# Interface mutations in a nanobody against a zinc finger CHC2-type domain-containing protein

The target was a bacterial zinc finger CHC2-type domain-containing protein.

Target sequence: MSLPIERVKDQLDIVSYIQTYVPSLKKAGRTYKACCPFHNEKTPSFVVNPETQQWRCYGSCATGGDIFSFAMKYHNWTFAEALTELAKHANVELKPQNAAAKAAARG

Starting nanobody binder, numbered sequentially: QLQLVESGGGLVQAGGSMRLSCAASGSGSALQDGWHRQAPGKQRELVAAIVLGEIFDDDSVKGRFTISRDNTKNTVYLQMNSLKVEDTAVYYCARTLSRNRSEIYWGQGTQVTVSS

Modelled complex:
């Protein structure tokens, strides 16, 4: 059994998730490509790798990451918001045991 | 860079209590901390975790084990009560940092042995 963040990632497919928001994402060999949703361009530079479950923009954004990174950037979410929403999407139940401890360390 | 050092394990009689500590040294803010255990002949399993203040625990330890974190000491605890022989295992702490979500850092483990 894995840690909660890994459980959420294991239940989601990054290609399917990103295609919901970037419907132009099309298979191109072993990866999926589209014009980047985060900057204007005419040549596809946004690449999603189903094997590594990561995305990357090779254009002017020069950034990438996992499904959490995409969700945070696309929706302008904090990590806490992304965890909550992606856990719902993955049907991963988050079971708070102690609400008083939610004054929680942030780093 | 990040180092996790477990302590507090040992031998305890069934029904007893024990507190494990996981001292973290190195830079970075934690996104999640967890305690796992591996009993002889079994796969490592999650016991309890803290993710941004939210607590998760396995049903087998619910009500008996409590995970907590002291941010001033950068230390994560596992308070284990009403211990059973079945809780005998090597206990490991784990941490994911906010700056590097792709890696999980593990301690070296501490043995907990519960005698009947």

All structures and outcomes described here were computed, and none was measured.

## CDR2 and the neighboring loops

Modeling suggested that, upon A49M/V51F, the binder lost affinity relative to the starting design. In CDR2, A49 had rested against target P4, and V51 against target P4, I5 and L83. The mutant could not be placed reliably on the target. Both side chains had grown and may have crowded this nonpolar patch, although their effects were not separated.

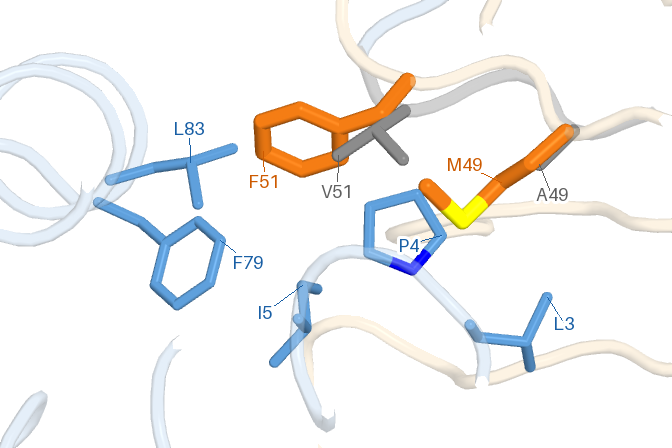
A49M/V51F laid onto the earlier pose near target L3, P4, I5, F79 and L83, with old side chains gray, new ones orange and target residues blue. Each close-up shows one of several predicted models, with close polar atoms joined by dashes; the description keeps to bonds found in a majority of the models.

S29E/A49D, within the binder's CDR1 and CDR2, was predicted to disfavor binding. S29 had made no lasting target contact, whereas A49 had touched target P4, and no dependable complex emerged for the mutant. Burying a carboxylate against a proline ring would probably be costly, though a contribution from S29E could not be excluded. The starting design remained the running best.

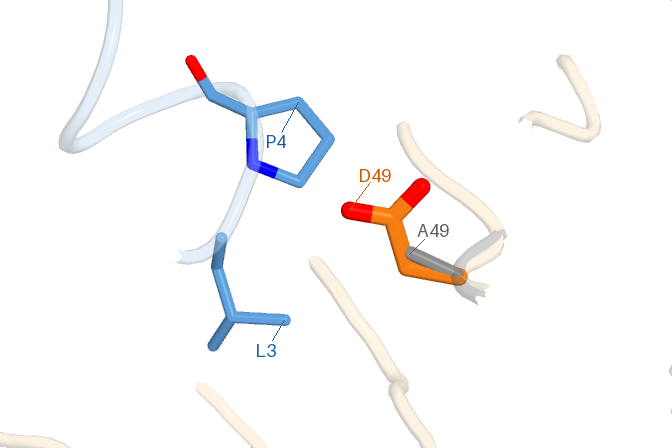
A49D laid onto the earlier pose beside target L3 and P4.

In the predictions, F56Q/I104L appeared to boost binding, and both mutations were carried forward. In CDR2, F56 had lain against target P4 and L94, whereas Q56 hydrogen-bonded to the backbone of target K95. In CDR3, L104 kept the contact with target E6 but not L3. The binder also shifted: its L52 reached target L83, while its A49 and V51 parted from target P4 and I5, respectively. Binder R101 traded its salt bridge to target D66 for packing against G65 and D66. An amide may suit the target backbone here, but neither mutation could be credited alone.

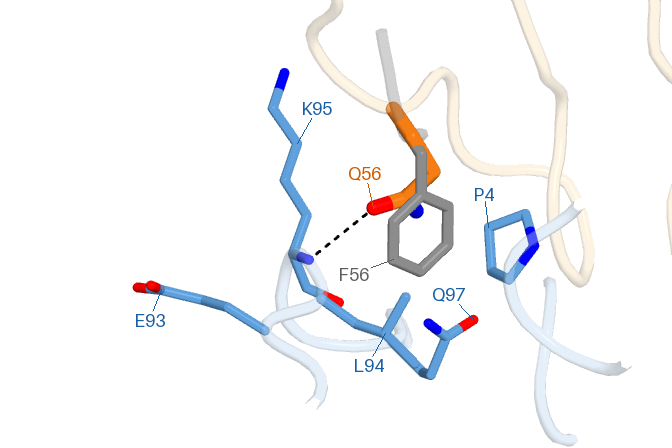
F56Q with target P4, E93, L94, K95 and Q97.

## Contacts around target I5, E6, K9 and F79

For Q32L/S102H, predicted binding became far worse than that of the running best. In CDR1, Q32 had contacted target L3 and I5 and hydrogen-bonded to the I5 backbone. In CDR3, S102 had bonded to target K9 and D66 through both backbone and side chain. The mutant's position was uncertain, plausibly because a leucine side chain cannot hydrogen-bond and histidine needs more room than serine.

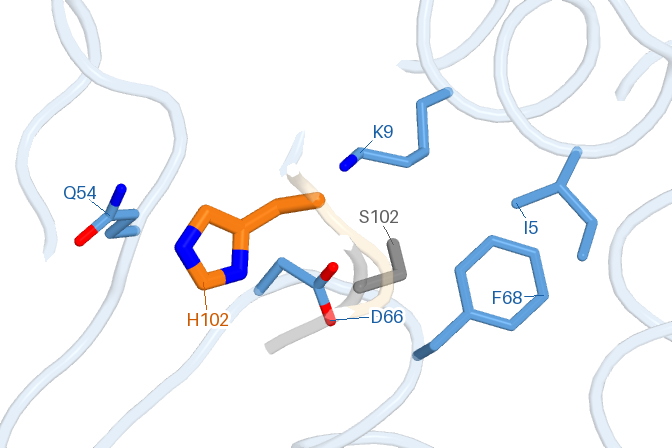
S102H superimposed on the earlier pose among target I5, K9, Q54, D66 and F68.

Modeling suggested that, upon T96N/S102G, the binder lost much of its affinity. T96, in CDR3, had hydrogen-bonded to target E6, so the pair removed the hydroxyl groups facing target E6, K9 and D66. No well-defined binding mode was found. Asparagine is polar but differently shaped, and glycine may also have loosened the loop.

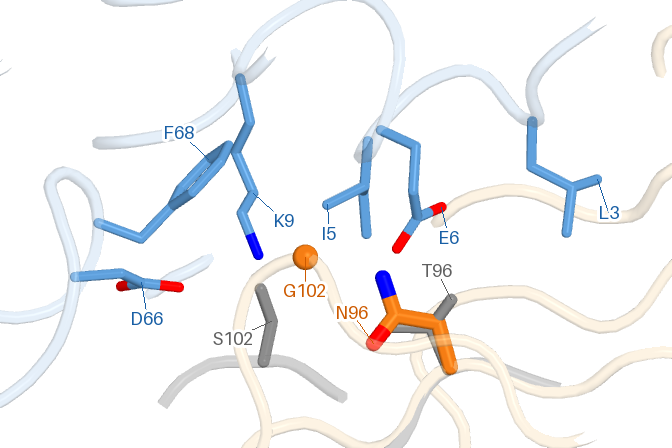
T96N/S102G laid onto the earlier pose near target E6, K9 and D66.

L52S, within the binder's CDR2, was predicted to disfavor binding strongly. L52 had nestled against F79, A80 and L83 on a target helix, and the serine mutant had no reliable placement. Because this mutation was made alone, the loss could be assigned to position 52. A small polar side chain presumably could not cover the hydrophobic helix face.

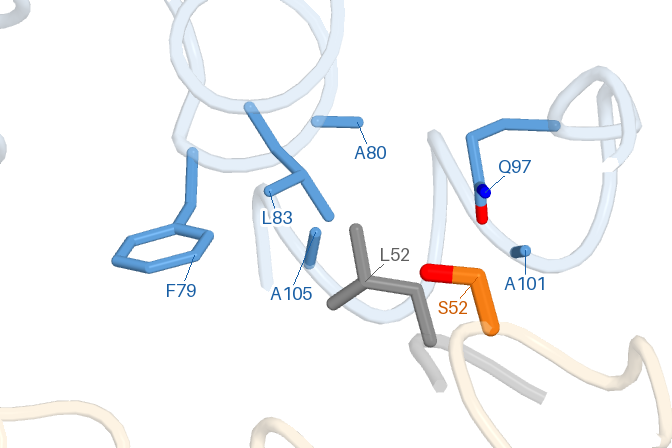
L52S superimposed on the earlier pose beside target F79, A80 and L83.

According to the calculations, L31F/T96L appeared to compromise binding severely. In CDR1, L31 had packed against target I5 and F79, while binder T96 had bonded to target E6. The mutant complex was too uncertain to show new contacts. Phenylalanine may have been too bulky for its site, and leucine offered the glutamate no polar partner.

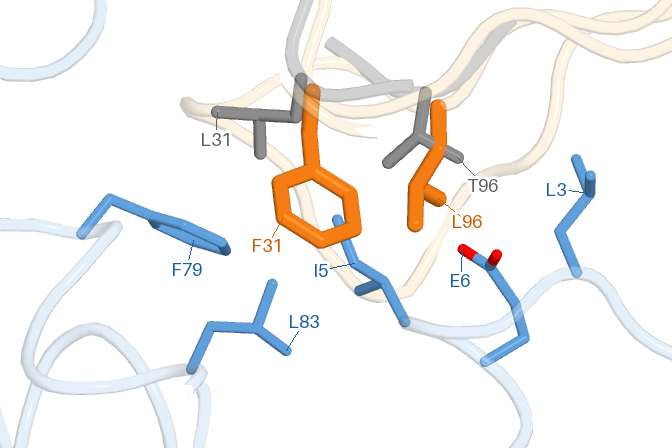
L31F/T96L laid onto the earlier pose near target L3, I5, E6, F79 and L83.

When it came to Q32Y/T96G, modeled binding got far worse, and no convincing orientation was obtained. The binder gave up both the amide that had bonded to the target I5 backbone and the hydroxyl that had bonded to target E6. A rigid tyrosine ring seemed unlikely to reproduce glutamine's geometry, and glycine had no side chain to offer. The running best was still F56Q/I104L.

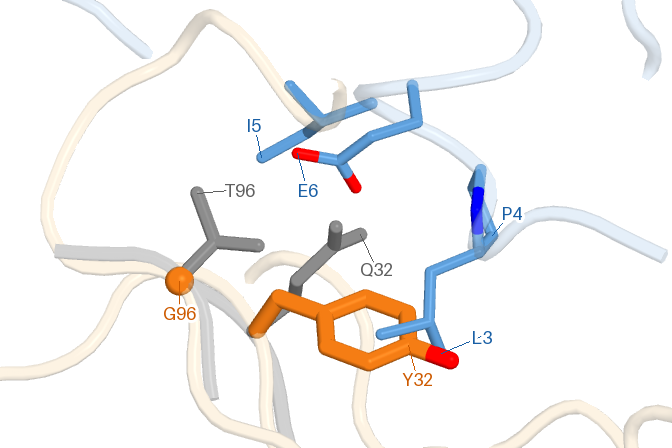
Q32Y/T96G superimposed on the earlier pose along target L3, P4, I5 and E6.

## The target's L94–Q97 loop and the patch around D66

Modeling suggested that, upon E54Y, the binder gained affinity, and this mutant became the running best. In CDR2, E54 had only grazed target P96, whereas Y54 lay across target T84, L94, K95 and P96. The broad ring probably covered this surface better than a carboxylate could. As the binder shifted, its G53 formed a backbone-to-backbone hydrogen bond with target Q97, and its A49 and V51 gained packing on target P4 and L83, respectively. Binder Q56 lost its bond to target K95, and binder R101 its packing on target G65 and D66.

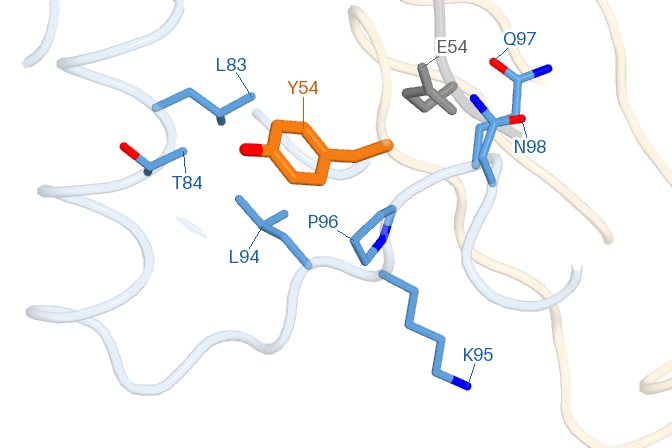
E54Y with target T84, L94, K95, P96 and Q97.

I55Q/R101F, within CDR2 and CDR3, was predicted to disfavor binding. Binder Q55 kept the backbone bond to target K95 and the contact with Q97, but no longer packed against K95. In the running best, R101 had formed a salt bridge with target D66, hydrogen-bonded to S69 and touched F79. F101 instead packed against target F68, S69, M72 and F79. The added nonpolar contact apparently did not offset the combined losses.

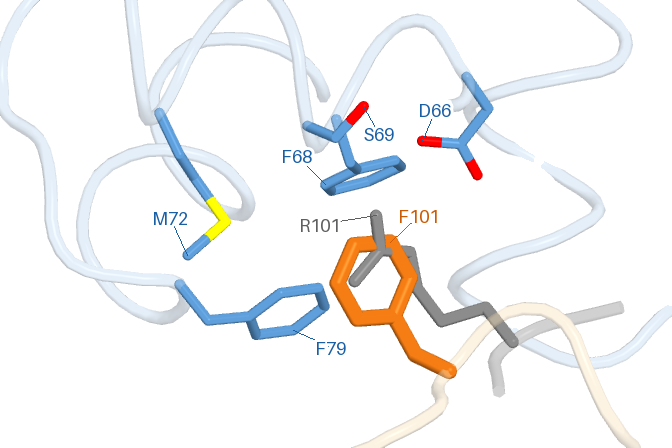
R101F among target D66, F68, S69, M72 and F79.

In the predictions, I50V/Y54K appeared to compromise binding greatly. Binder I50 had only brushed target Q97, and V50 made no steady contact. Binder K54 gave up the tyrosine's packing on target T84, L94, K95 and P96 and scarcely reached Q97. That was the larger change in contacts, although I50V might also have altered the support for CDR2.

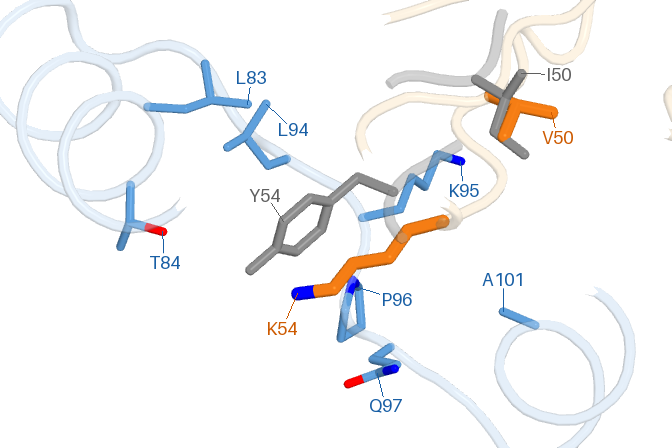
I50V/Y54K with target T84, L94, K95, P96 and Q97.

## CDR1 at target L3–E6, with CDR2 position 54

As for Q32K/Y54Q, computed binding became far worse, and the mutant had no trustworthy placement. Binder Q32 had packed on target L3 and I5 and bonded to both E6 and the I5 backbone. Lysine might attract that glutamate, but its side chain cannot accept a hydrogen bond. The binder also lost its aromatic ring beside target P96, so either mutation could have contributed.

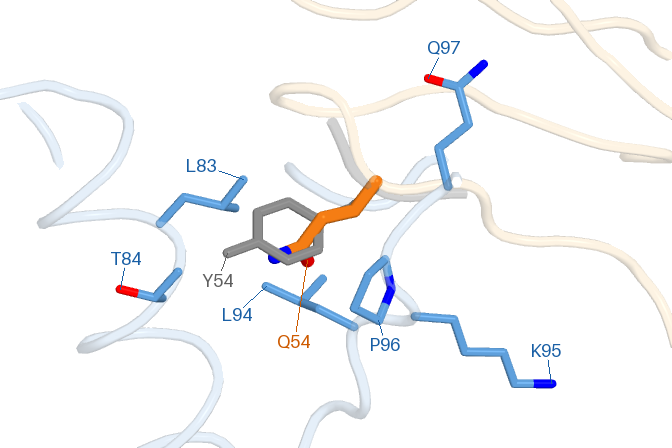
Y54Q laid onto the earlier pose near target T84, L94, K95, P96 and Q97.

Modeling suggested that, upon L31V/Q32W, the binder lost a great deal of affinity. These adjacent CDR1 residues had together contacted target L3, I5, E6 and F79, and no credible arrangement was found for their replacements. Valine may have been too short and tryptophan too large. Leucine, tyrosine, lysine and tryptophan at position 32 had each accompanied a large predicted loss, though always with a second mutation.

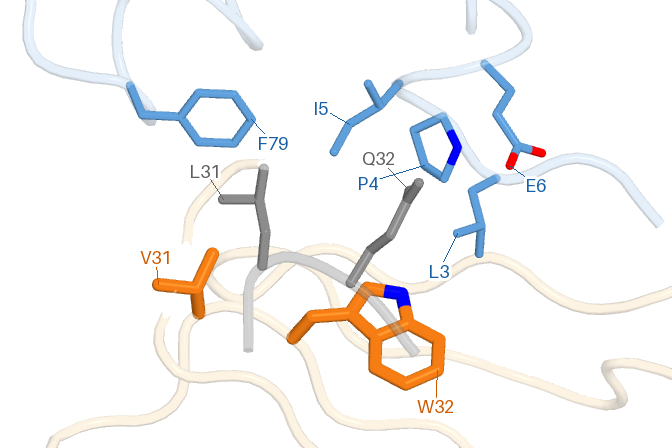
L31V/Q32W with target L3, P4, I5, E6 and F79.

## CDR3 near target D66 and the CDR2 backbone

R101S, within the binder's CDR3, was predicted to disfavor binding. S101 still touched target F79 and hydrogen-bonded to D66, but the salt bridge and the bond to target S69 were gone. Binder Q32, D58 and S102 gained contacts with target P4, M1 and D66, respectively, without making up the difference. Arginine's charge and reach, which phenylalanine did not reproduce either, probably mattered in this design.

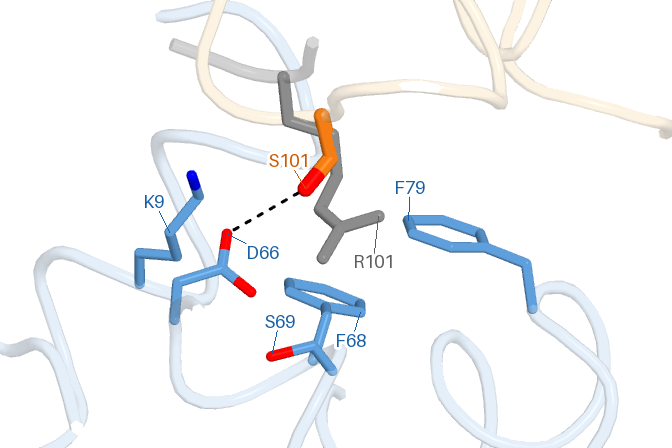
R101S among target K9, D66, F68, S69 and F79.

According to the calculations, G53N/D57L appeared to be roughly neutral, and it was not carried forward. In CDR2, N53 kept glycine's bond to target Q97, as might be expected of an interaction between backbones. Binder L57, like D57, only skimmed target M1. Elsewhere, binder Q32 and D58 gained packing on target P4 and M1, respectively, while binder Y54 lost contact with target T84.

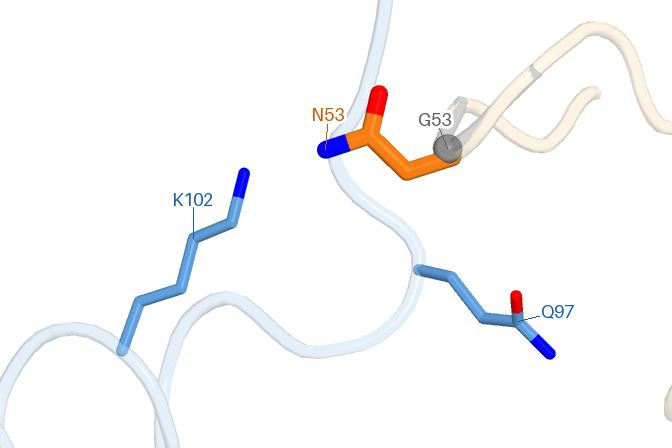
G53N beside target Q97 and K102.

When it came to R99H/L104I, predicted binding got better, and both CDR3 mutations were kept. R99 had made no persistent target contact. H99 packed against target I5, F68, M72 and F79, hydrogen-bonded to target D66, and bonded through its backbone to target K9. Position 104, now back to its starting isoleucine, made only glancing contact with target L3 before and after. A compact ring with polar nitrogens plausibly suited this hydrophobic patch and its charged rim, although R99H was not tested alone.

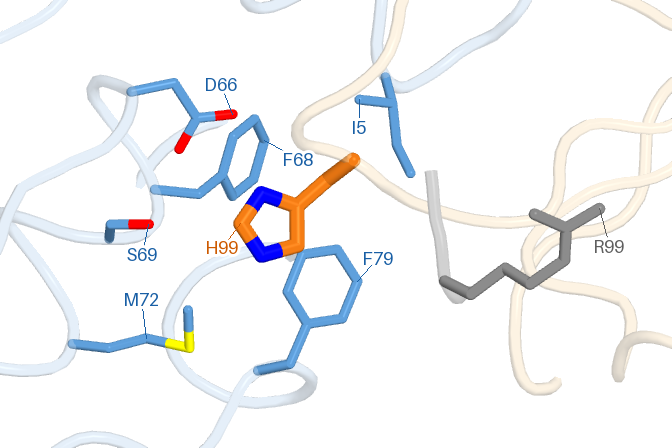
R99H, with the old binder laid onto the new pose, among target I5, D66, F68, S69, M72 and F79.

## The assembled interface

The best design overall carried E54Y/F56Q/R99H. It was predicted to bind far better than the starting design, and its interface was modeled with confidence.

Final sequence: QLQLVESGGGLVQAGGSMRLSCAASGSGSALQDGWHRQAPGKQRELVAAIVLGYIQDDDSVKGRFTISRDNTKNTVYLQMNSLKVEDTAVYYCARTLSHNRSEIYWGQGTQVTVSS

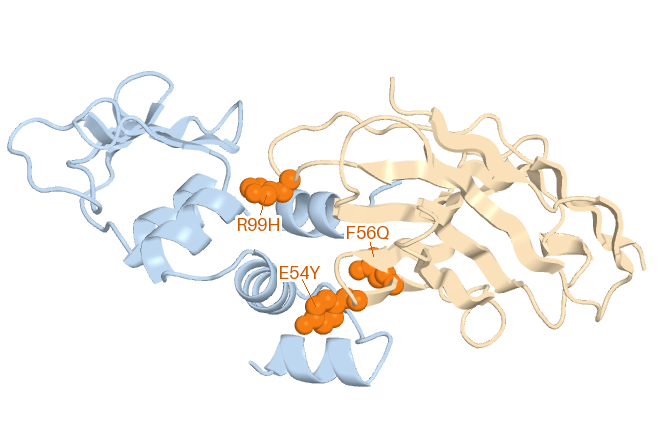
The whole final complex, with the target pale blue, the binder pale orange and the side chains that differ from the start as orange spheres.

The predictions favored a binder that covered the target's hydrophobic surface at L3, P4, I5, F79, A80 and L83 with modestly sized aliphatic side chains. Binder L31, A49, V51 and L52 filled this role, with the most direct evidence for L52, while framework H36 and L46 also touched target L3. Glutamine was preferred at binder position 32, where it combined packing with hydrogen bonds to target I5 and E6.

Along the target's E93–Q97 loop, the models favored an aromatic ring at binder position 54, flanked by backbone bonds from G53 and I55. Binder Q56 ended up bonded to target R7 and the E93 backbone, and binder D57 formed a salt bridge with target K95. Near target D66 and F79, the preferred side chains offered both packing and a polar interaction. Binder R101 did so in earlier designs and H99 in the final one, where T96, R101 and S102 were no longer among the contacts.

The predictions argued against a small polar residue at binder position 52 and, before H99 was present, against serine at 101. With less certainty, because the mutations came in pairs, they also disfavored bulk or charge at 49, a large ring at 51, resizing L31, replacing Q32 or Y54, and removing the hydroxyl groups of T96 and S102.